# Mutating a minibinder against a Bacteroidaceae helix-turn-helix protein

Target, a helix-turn-helix type 11 domain-containing protein from Bacteroidaceae: MTTLSVISYIERINRVYRLIRMERTGSLDELASLLRVSRRTINNYLEELRLMGAEIRFSRRRNTYYFGNNFVLHATVEARIDADVLDKPHEKEDDIYNYNKH

Starting binder, 94 residues: SKLTPEERERRQRQKKAIIGAILRARPGLTPEDAEKTLRNMTRRERKEFKKEFKKLDKEFKEELKEAGVSKKDAKEEREKRKAFFQFVLDYGKQ

Predicted complex (target, then binder):
Amino acid sequence: MTTLSVISYIERINRVYRLIRMERTGSLDELASLLRVSRRTINNYLEELRLMGAEIRFSRRRNTYYFGNNFVLHATVEARIDADVLDKPHEKEDDIYNYNKH
Amino acid sequence: SKLTPEERERRQRQKKAIIGAILRARPGLTPEDAEKTLRNMTRRERKEFKKEFKKLDKEFKEELKEAGVSKKDAKEEREKRKAFFQFVLDYGKQ
Repeated sequence: MTTLSVISYIERINRVYRLIRMERTGSLDELASLLRVSRRTINNYLEELRLMGAEIRFSRRRNTYYFGNNFVLHATVEARIDADVLDKPHEKEDDIYNYNKH
Repeated sequence: SKLTPEERERRQRQKKAIIGAILRARPGLTPEDAEKTLRNMTRRERKEFKKEFKKLDKEFKEELKEAGVSKKDAKEEREKRKAFFQFVLDYGKQ
């Protein structure tokens, strides 16, 4: 398969990660419907995140998946971490730094 | 030029996460082959990926709206996602 398909797969995992971080996933069926994929595909994405170190839990009260640990799937969007201690202003990505940042 | 211990660890986690995802999507690859895939992305492949990203970004915008995410928060999350794509695209510049 092509390099494009590998990168696209990683991006889809990142999409699920973002929805869990925001706690806006819904149930398994709702998340599958939202992303227009099968439940099996969603479970594959969740398992990928778990293998990367995520503790993923489900809240029945809030009807969403959420992270039970300080899991951060890092990318260059978190480059504010490298510059953060100096001057980074109100950029909006504040809680993403929890993984080991002081 | 030199990374702090924290920056080095963060970059290693990012690489591990990306490589791990590739290996699970392609069970026949070794870690070395997965890294080569990212490192050797051609200009043609980068152009194709950017085209796919526009499609995926439009989908993500709709998903965030359907999930009830505010316009402000949605814009922020799409920018984080875009930055992640750029990190992946730039992996081979090392």

The site was largely helical. Target L4, V6, I7 and I10 offered a hydrophobic surface, followed by a polar stretch containing E11, N14, R15 and R18. Target M22, L34, L35, E48, M52 and the strand residue H74 also met the binder.

All structures and changes in binding described here were predicted, and none was measured. Each trial mutated the best binder so far, called the parent sequence, and was compared with it.

## Trial 1: F to W at position 84

Binder F84, in helix 4, lay against target I10, N14 and A75. With tryptophan there, predicted binding was essentially unchanged. The larger ring kept I10 and reached H74 in a shifted pose, but left N14 and A75, suggesting an exchange of contacts with no net gain. The parent sequence was retained.

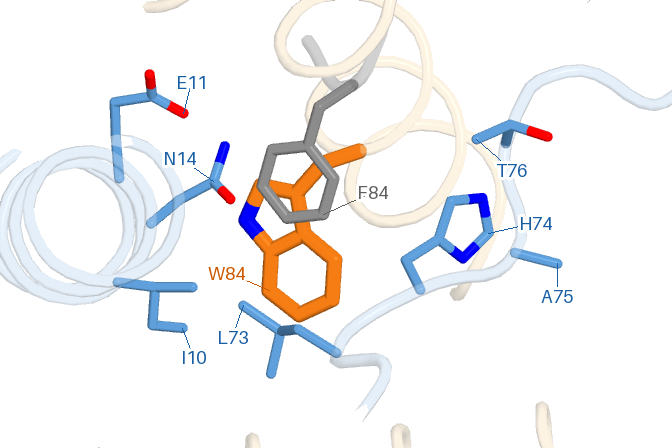
F to W at position 84 near target I10, N14, H74 and A75, with the old side chain gray, the new one orange and target residues blue. In every panel, a dashed line is a polar contact in that particular model; the text goes by what most predictions agree on, which may be fewer bonds.

## Trial 2: R to L at position 13, G to R at position 68, K to Q at position 80

Binder R13 had no steady partner, the backbone of loop residue G68 hydrogen-bonded to target R24, and K80 sat against the like-charged target R18. The three mutations were predicted to be tolerated, without benefit, and were not kept. Q80 replaced the charge conflict with a hydrogen bond to R18, whereas R68 only grazed target R24 and L13 hardly reached H74. Gains and losses may have cancelled as the pose moved.

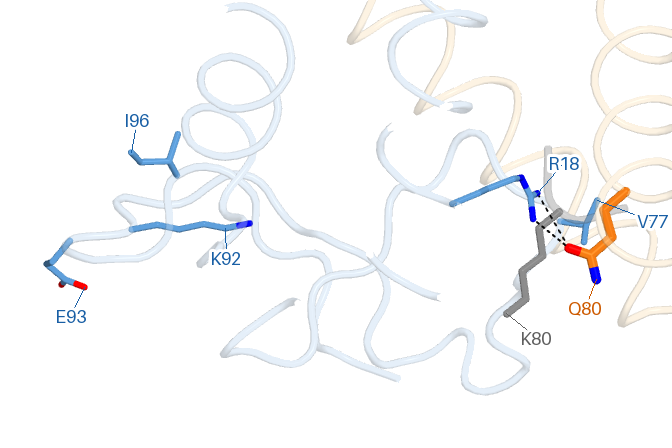
K to Q at position 80, with target R18 and V77.

## Trial 3: M to D at position 41, F to Y at position 60

Binder M41, in a loop, touched target T3 and I7, while F60 in helix 3 rested against R15 and R18. Predicted binding was weaker, and the pair was rejected. The complex could not be modelled reliably, so no contacts were available to explain the loss or assign it to either mutation.

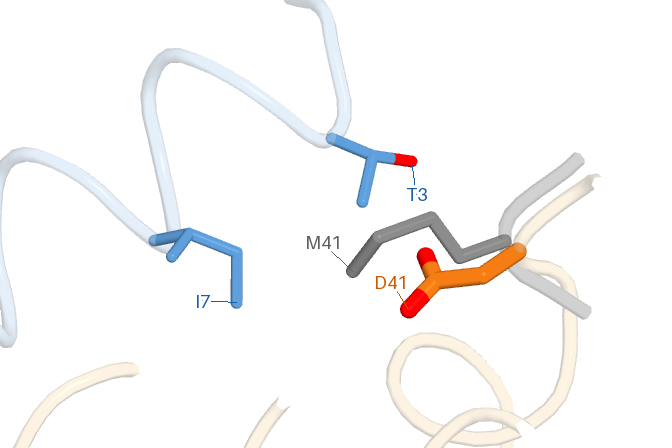
M to D at position 41 beside target T3 and I7, with the variant laid onto the parent's pose.

## Trial 4: A to T at position 21, R to F at position 26, R to S at position 81

Binder A21 in helix 1 only brushed the target, and loop residue R26 touched target M1. R81 in helix 4 formed a salt bridge with E11 but stood near the positive R15. This combination was predicted to be advantageous and became the parent sequence.

T21 fitted against target Y9, E48 and M52, F26 covered M1 and V6, and S81 hydrogen-bonded to N14. Fuller packing and relief of charge repulsion were both plausible causes, although no single mutation could be credited.

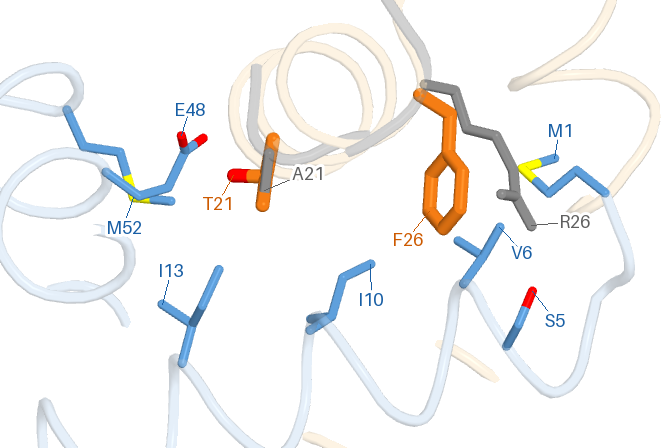
A to T at position 21 and R to F at position 26, with target M1, V6, I10, E48 and M52.

## Trial 5: K to R at position 80

Binder K80 still lay against target R18, one positive side chain beside another. Arginine left predicted affinity about level and was not adopted. It touched the same residue and carried the same charge, which probably explained the lack of effect.

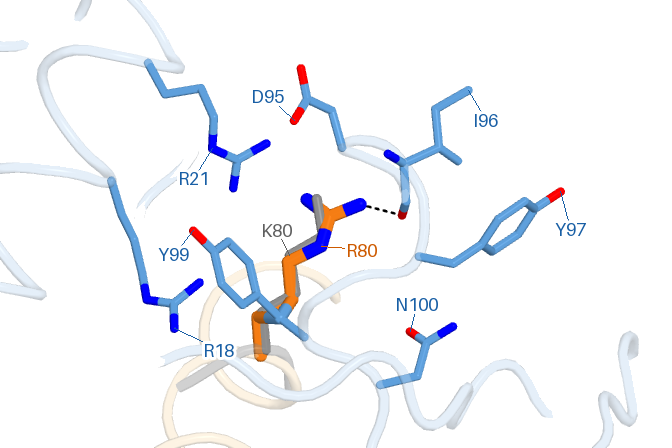
K to R at position 80 near target R18 and R21, with the parent laid onto the new pose.

## Trial 6: E to Q at position 66

In helix 3, binder E66 contacted target L34. The amide was predicted to be tolerated but no better, so glutamate stayed. Q66 made only glancing contact with L34, suggesting that neither close packing nor negative charge was essential at this position.

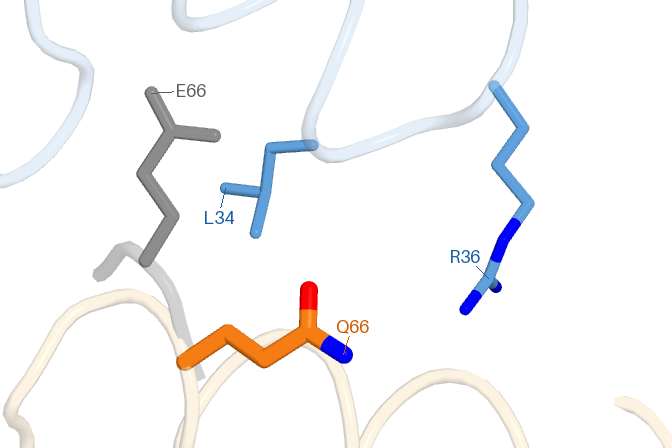
E to Q at position 66, with target L34 and R36.

## Trial 7: E to D at position 77

Binder E77 in helix 4 formed a salt bridge with target R18 and touched M22. Shortening it made little difference to predicted binding, and the parent sequence stood. D77 preserved both interactions in an adjusted pose, so either acid apparently had enough reach.

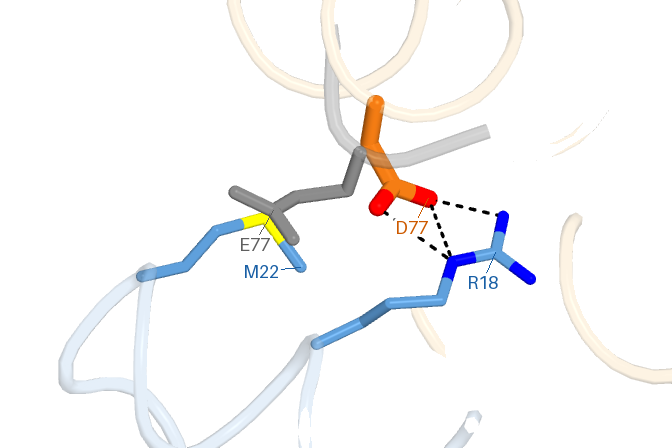
E to D at position 77 beside target R18 and M22, with the parent laid onto the new pose.

## Trial 8: I to R at position 22, E to D at position 63, F to Y at position 84

Binder I22 lay against target V6 and I10, and F84 against I10 and N14. E63 formed a salt bridge with R15 and touched L34 and L35. Predicted affinity was far lower, and the variant was discarded.

No dependable binding arrangement emerged. Placing a charged arginine against hydrophobic V6 and I10 may have been costly, but the shorter acid or the added hydroxyl could also have contributed.

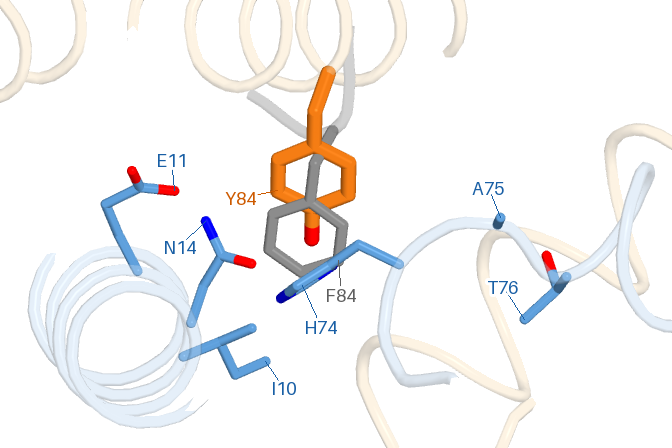
F to Y at position 84, with target I10, E11, N14 and H74.

## Trial 9: E to F at position 52, F to L at position 87

Binder E52 in helix 3 touched target L4 and hydrogen-bonded to S8, while F87 in helix 4 met A75. Together the mutations were predicted to be damaging and were dropped. F52 lay against L4 and S8 without the hydrogen bond, and L87 had no consistent partner. A poor fit for the new ring or the lost A75 contact might have been responsible.

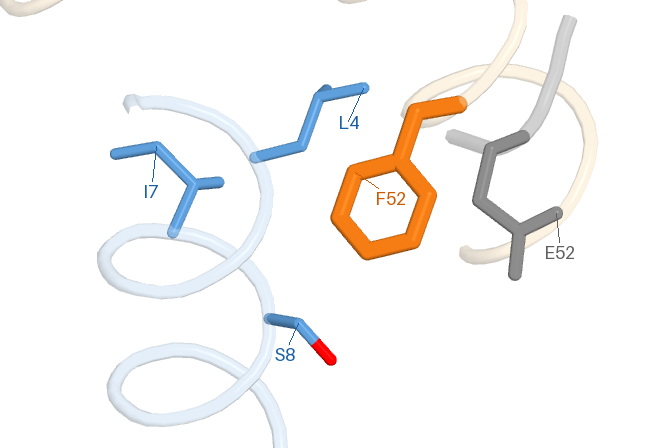
E to F at position 52, with target L4, I7 and S8.

## Trial 10: V to G at position 69

Binder V69, in the loop between helices 3 and 4, contacted target M22 and R24. With glycine, predicted binding was weaker, so valine remained. G69 lost M22 and scarcely reached target R24, and binder E63 no longer lay against R15. Removing the side chain probably sacrificed hydrophobic contact and may have loosened the loop.

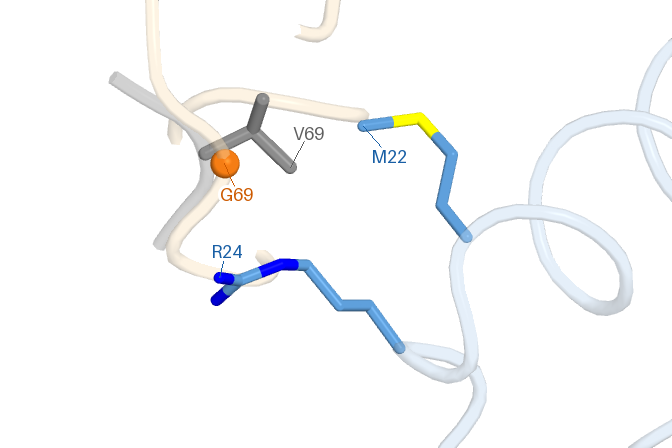
V to G at position 69, with target M22 and R24.

## Trial 11: F to W at position 84

In the current parent sequence, binder F84 touched target I10 and N14. Tryptophan was again predicted to be neutral and was not kept. W84 held both contacts and added H74, but the pose shifted, separating binder T21 from target E48 and binder F87 from target A75. Those losses may have offset the extra surface.

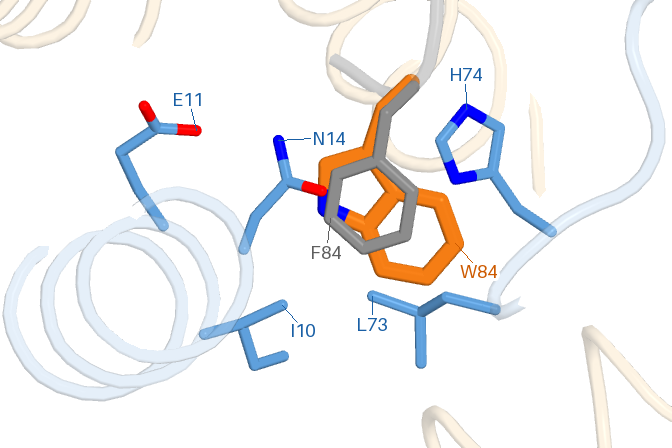
F to W at position 84 near target I10, N14 and H74, with the parent laid onto the new pose.

## Trial 12: G to S at position 20, E to K at position 63

Binder G20 had no regular target contact, whereas E63 paired with target R15 and touched L34 and L35. The variant had lower predicted affinity and was set aside. S20 found no partner either, and K63 retained only L34. Loss of the salt bridge through charge reversal was the likelier cause, though an effect of serine on helix 1 could not be excluded.

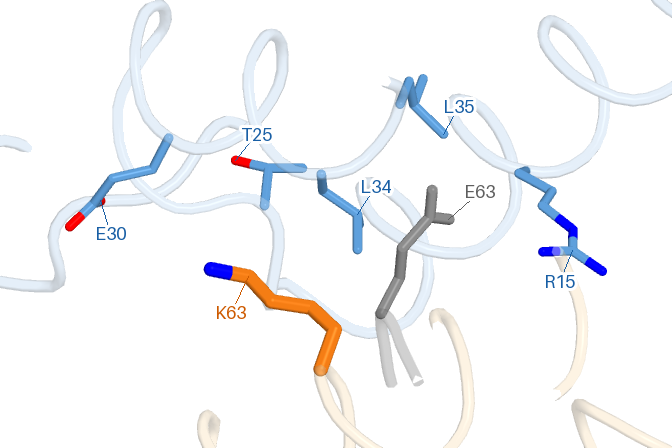
E to K at position 63, with target R15, L34 and L35.

## Trial 13: F to Y at position 49, E to S at position 52, K to R at position 80

Binder F49 in helix 3 touched target I7, E52 engaged L4 and S8, and K80 adjoined R18. Predicted binding held roughly steady, leaving the parent sequence in place.

Y49 kept I7 and hydrogen-bonded to target E11, while S52 only skimmed S8. Binder R80 gained a backbone hydrogen bond with R18 but remained close to its positive charge. The pose moved and the salt bridge from binder R24 to target E48 disappeared, perhaps balancing the new bonds.

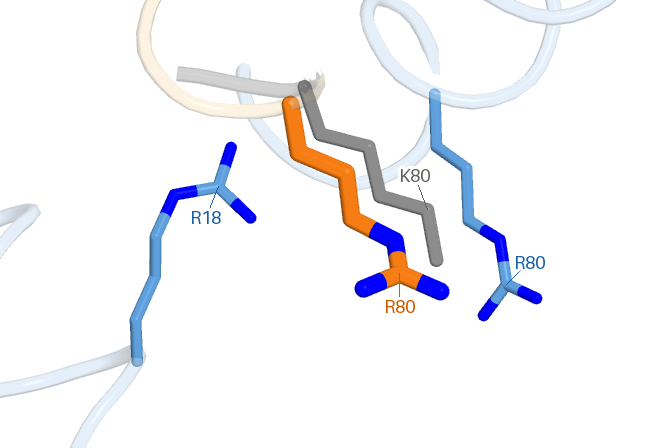
K to R at binder position 80 near the target's R18 and its own R80, with the parent laid onto the new pose.

## Trial 14: A to Q at position 17

Binder A17, in helix 1, made no lasting target contact in the parent sequence. Predicted affinity was higher with glutamine, and the mutation was carried forward. Q17 reached target M52, suggesting that the longer side chain bridged a gap that alanine left open.

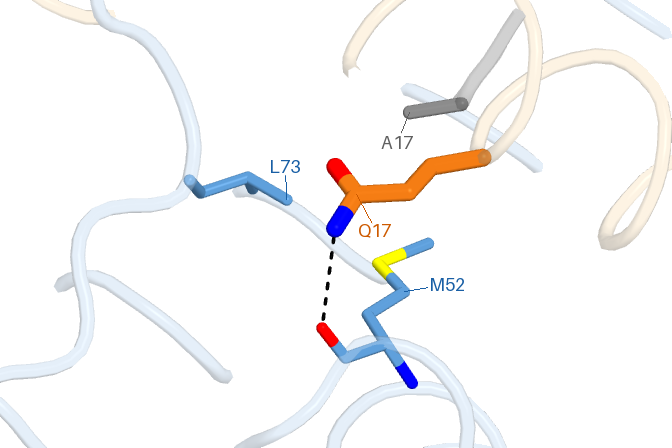
A to Q at position 17, with target M52 and L73.

## Trial 15: E to L at position 52, F to Y at position 60

Binder E52 touched target L4 and hydrogen-bonded to S8, and F60 lay along R15. The pair gave stronger predicted binding, and both entered the parent sequence.

In a shifted pose, L52 kept L4 but gave up the hydrogen bond, while Y60 kept R15 and hydrogen-bonded to R18. Leucine plausibly suited its hydrophobic neighbour, and the tyrosine hydroxyl its polar one, but their contributions were not separated. Tyrosine had also been present in trial 3, so it was evidently not harmful in every setting.

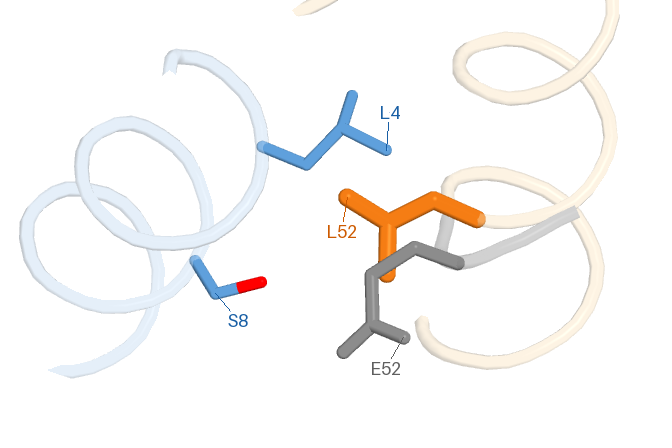
E to L at position 52 beside target L4 and S8, with the parent laid onto the new pose.

## Trial 16: M to D at position 41

By this stage, binder M41 had only a faint contact with target T3. Aspartate was predicted to be advantageous and was retained. D41 had no steady partner, so its own contacts did not explain the gain.

The effect may have been indirect, since the pose shifted and binder F26, F49 and F53 gained contacts with target Y9, T3 and I7, respectively. In trial 3, this mutation had come with a second one and had removed a methionine that still reached I7, which might account for the different outcome.

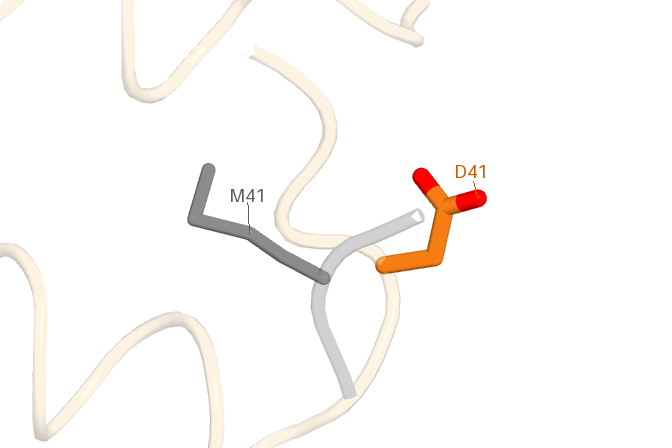
M to D at position 41, with the parent laid onto the new pose and no target residue near enough to draw.

## Trial 17: F to W at position 49, E to V at position 77

Binder F49 lay against target T3 and I7, and E77 against M22. Predicted affinity was lower, and neither mutation was adopted. W49 added L4 and V77 added R18, yet binder T21 lost target I10 and E48, and binder F26 lost Y9. The bulkier ring may have displaced these contacts, or removing an acid near R18 may have been unfavorable.

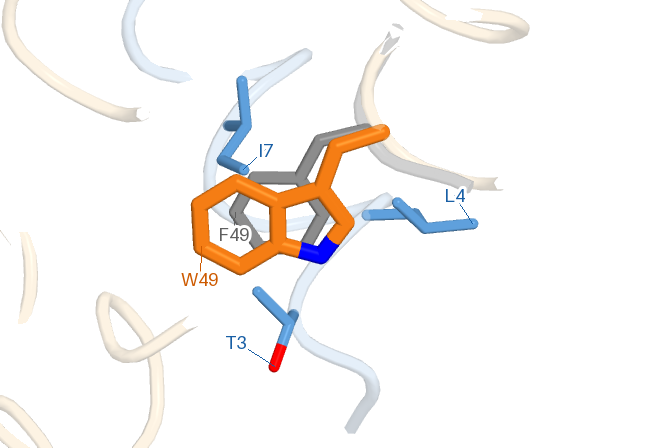
F to W at position 49 near target T3, L4 and I7, with the parent laid onto the new pose.

## Trial 18: F to L at position 26

Binder F26 spanned target M1, V6 and Y9. Leucine was predicted to be damaging, so phenylalanine stayed. L26 reached only M1, and binder T21 lost I10 and E48 while gaining Y9. Hydrophobicity alone seemed insufficient here, probably because covering the patch required the broader ring.

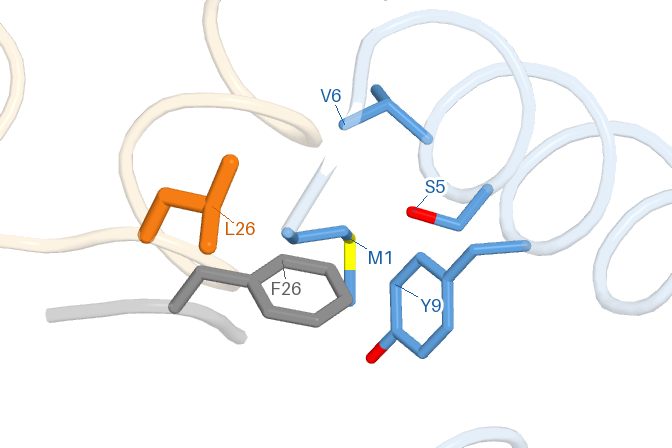
F to L at position 26, with target M1, S5, V6 and Y9.

## The final design

The best design came from trial 16: SKLTPEERERRQRQKKQIIGTILRAFPGLTPEDAEKTLRNDTRRERKEFKKLFKKLDKEYKEELKEAGVSKKDAKEEREKSKAFFQFVLDYGKQ

It carried the mutations from trials 4, 14, 15 and 16, giving Q17, T21, F26, D41, L52, Y60 and S81. Its predicted binding was far stronger than that of the starting binder, and its interface was modelled with confidence. Some partners had changed along the way, with Q17 now against target V77 and S81 hydrogen-bonded to target E11.

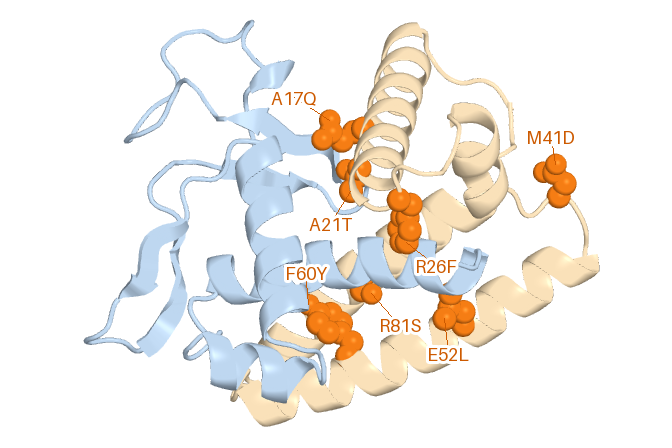
The final complex, with the target pale blue, the binder pale orange and side chains that differ from the start as orange spheres.

## What the predictions favored against this target

The predictions favored hydrophobic cover for the start of the target chain. Binder I22, F26, F49, L52, F53 and F84 lay over target M1, L4, V6, I7, Y9 and I10, with T21 fitting against I10, E48 and M52. Single mutations supported phenylalanine over leucine at position 26 and valine over glycine at position 69, beside target M22. Tryptophan at position 84 offered no advantage.

Around this surface, the preferred model matched polar and charged partners. Binder E59, E63 and E66 paired with target R12, R15 and R36, and Y60 hydrogen-bonded to R18. Binder R24 paired with target E48, and binder R10 and R13 with E78. Glutamine was favored at position 17 and, once methionine there had little contact, aspartate at position 41. Positions 66, 77 and 80 accepted conservative mutations.

The predictions argued against shrinking binder F26 or V69. More tentatively, because these mutations came in groups, they discouraged a charge at position 22, a positive residue at position 63 and extra bulk at position 49.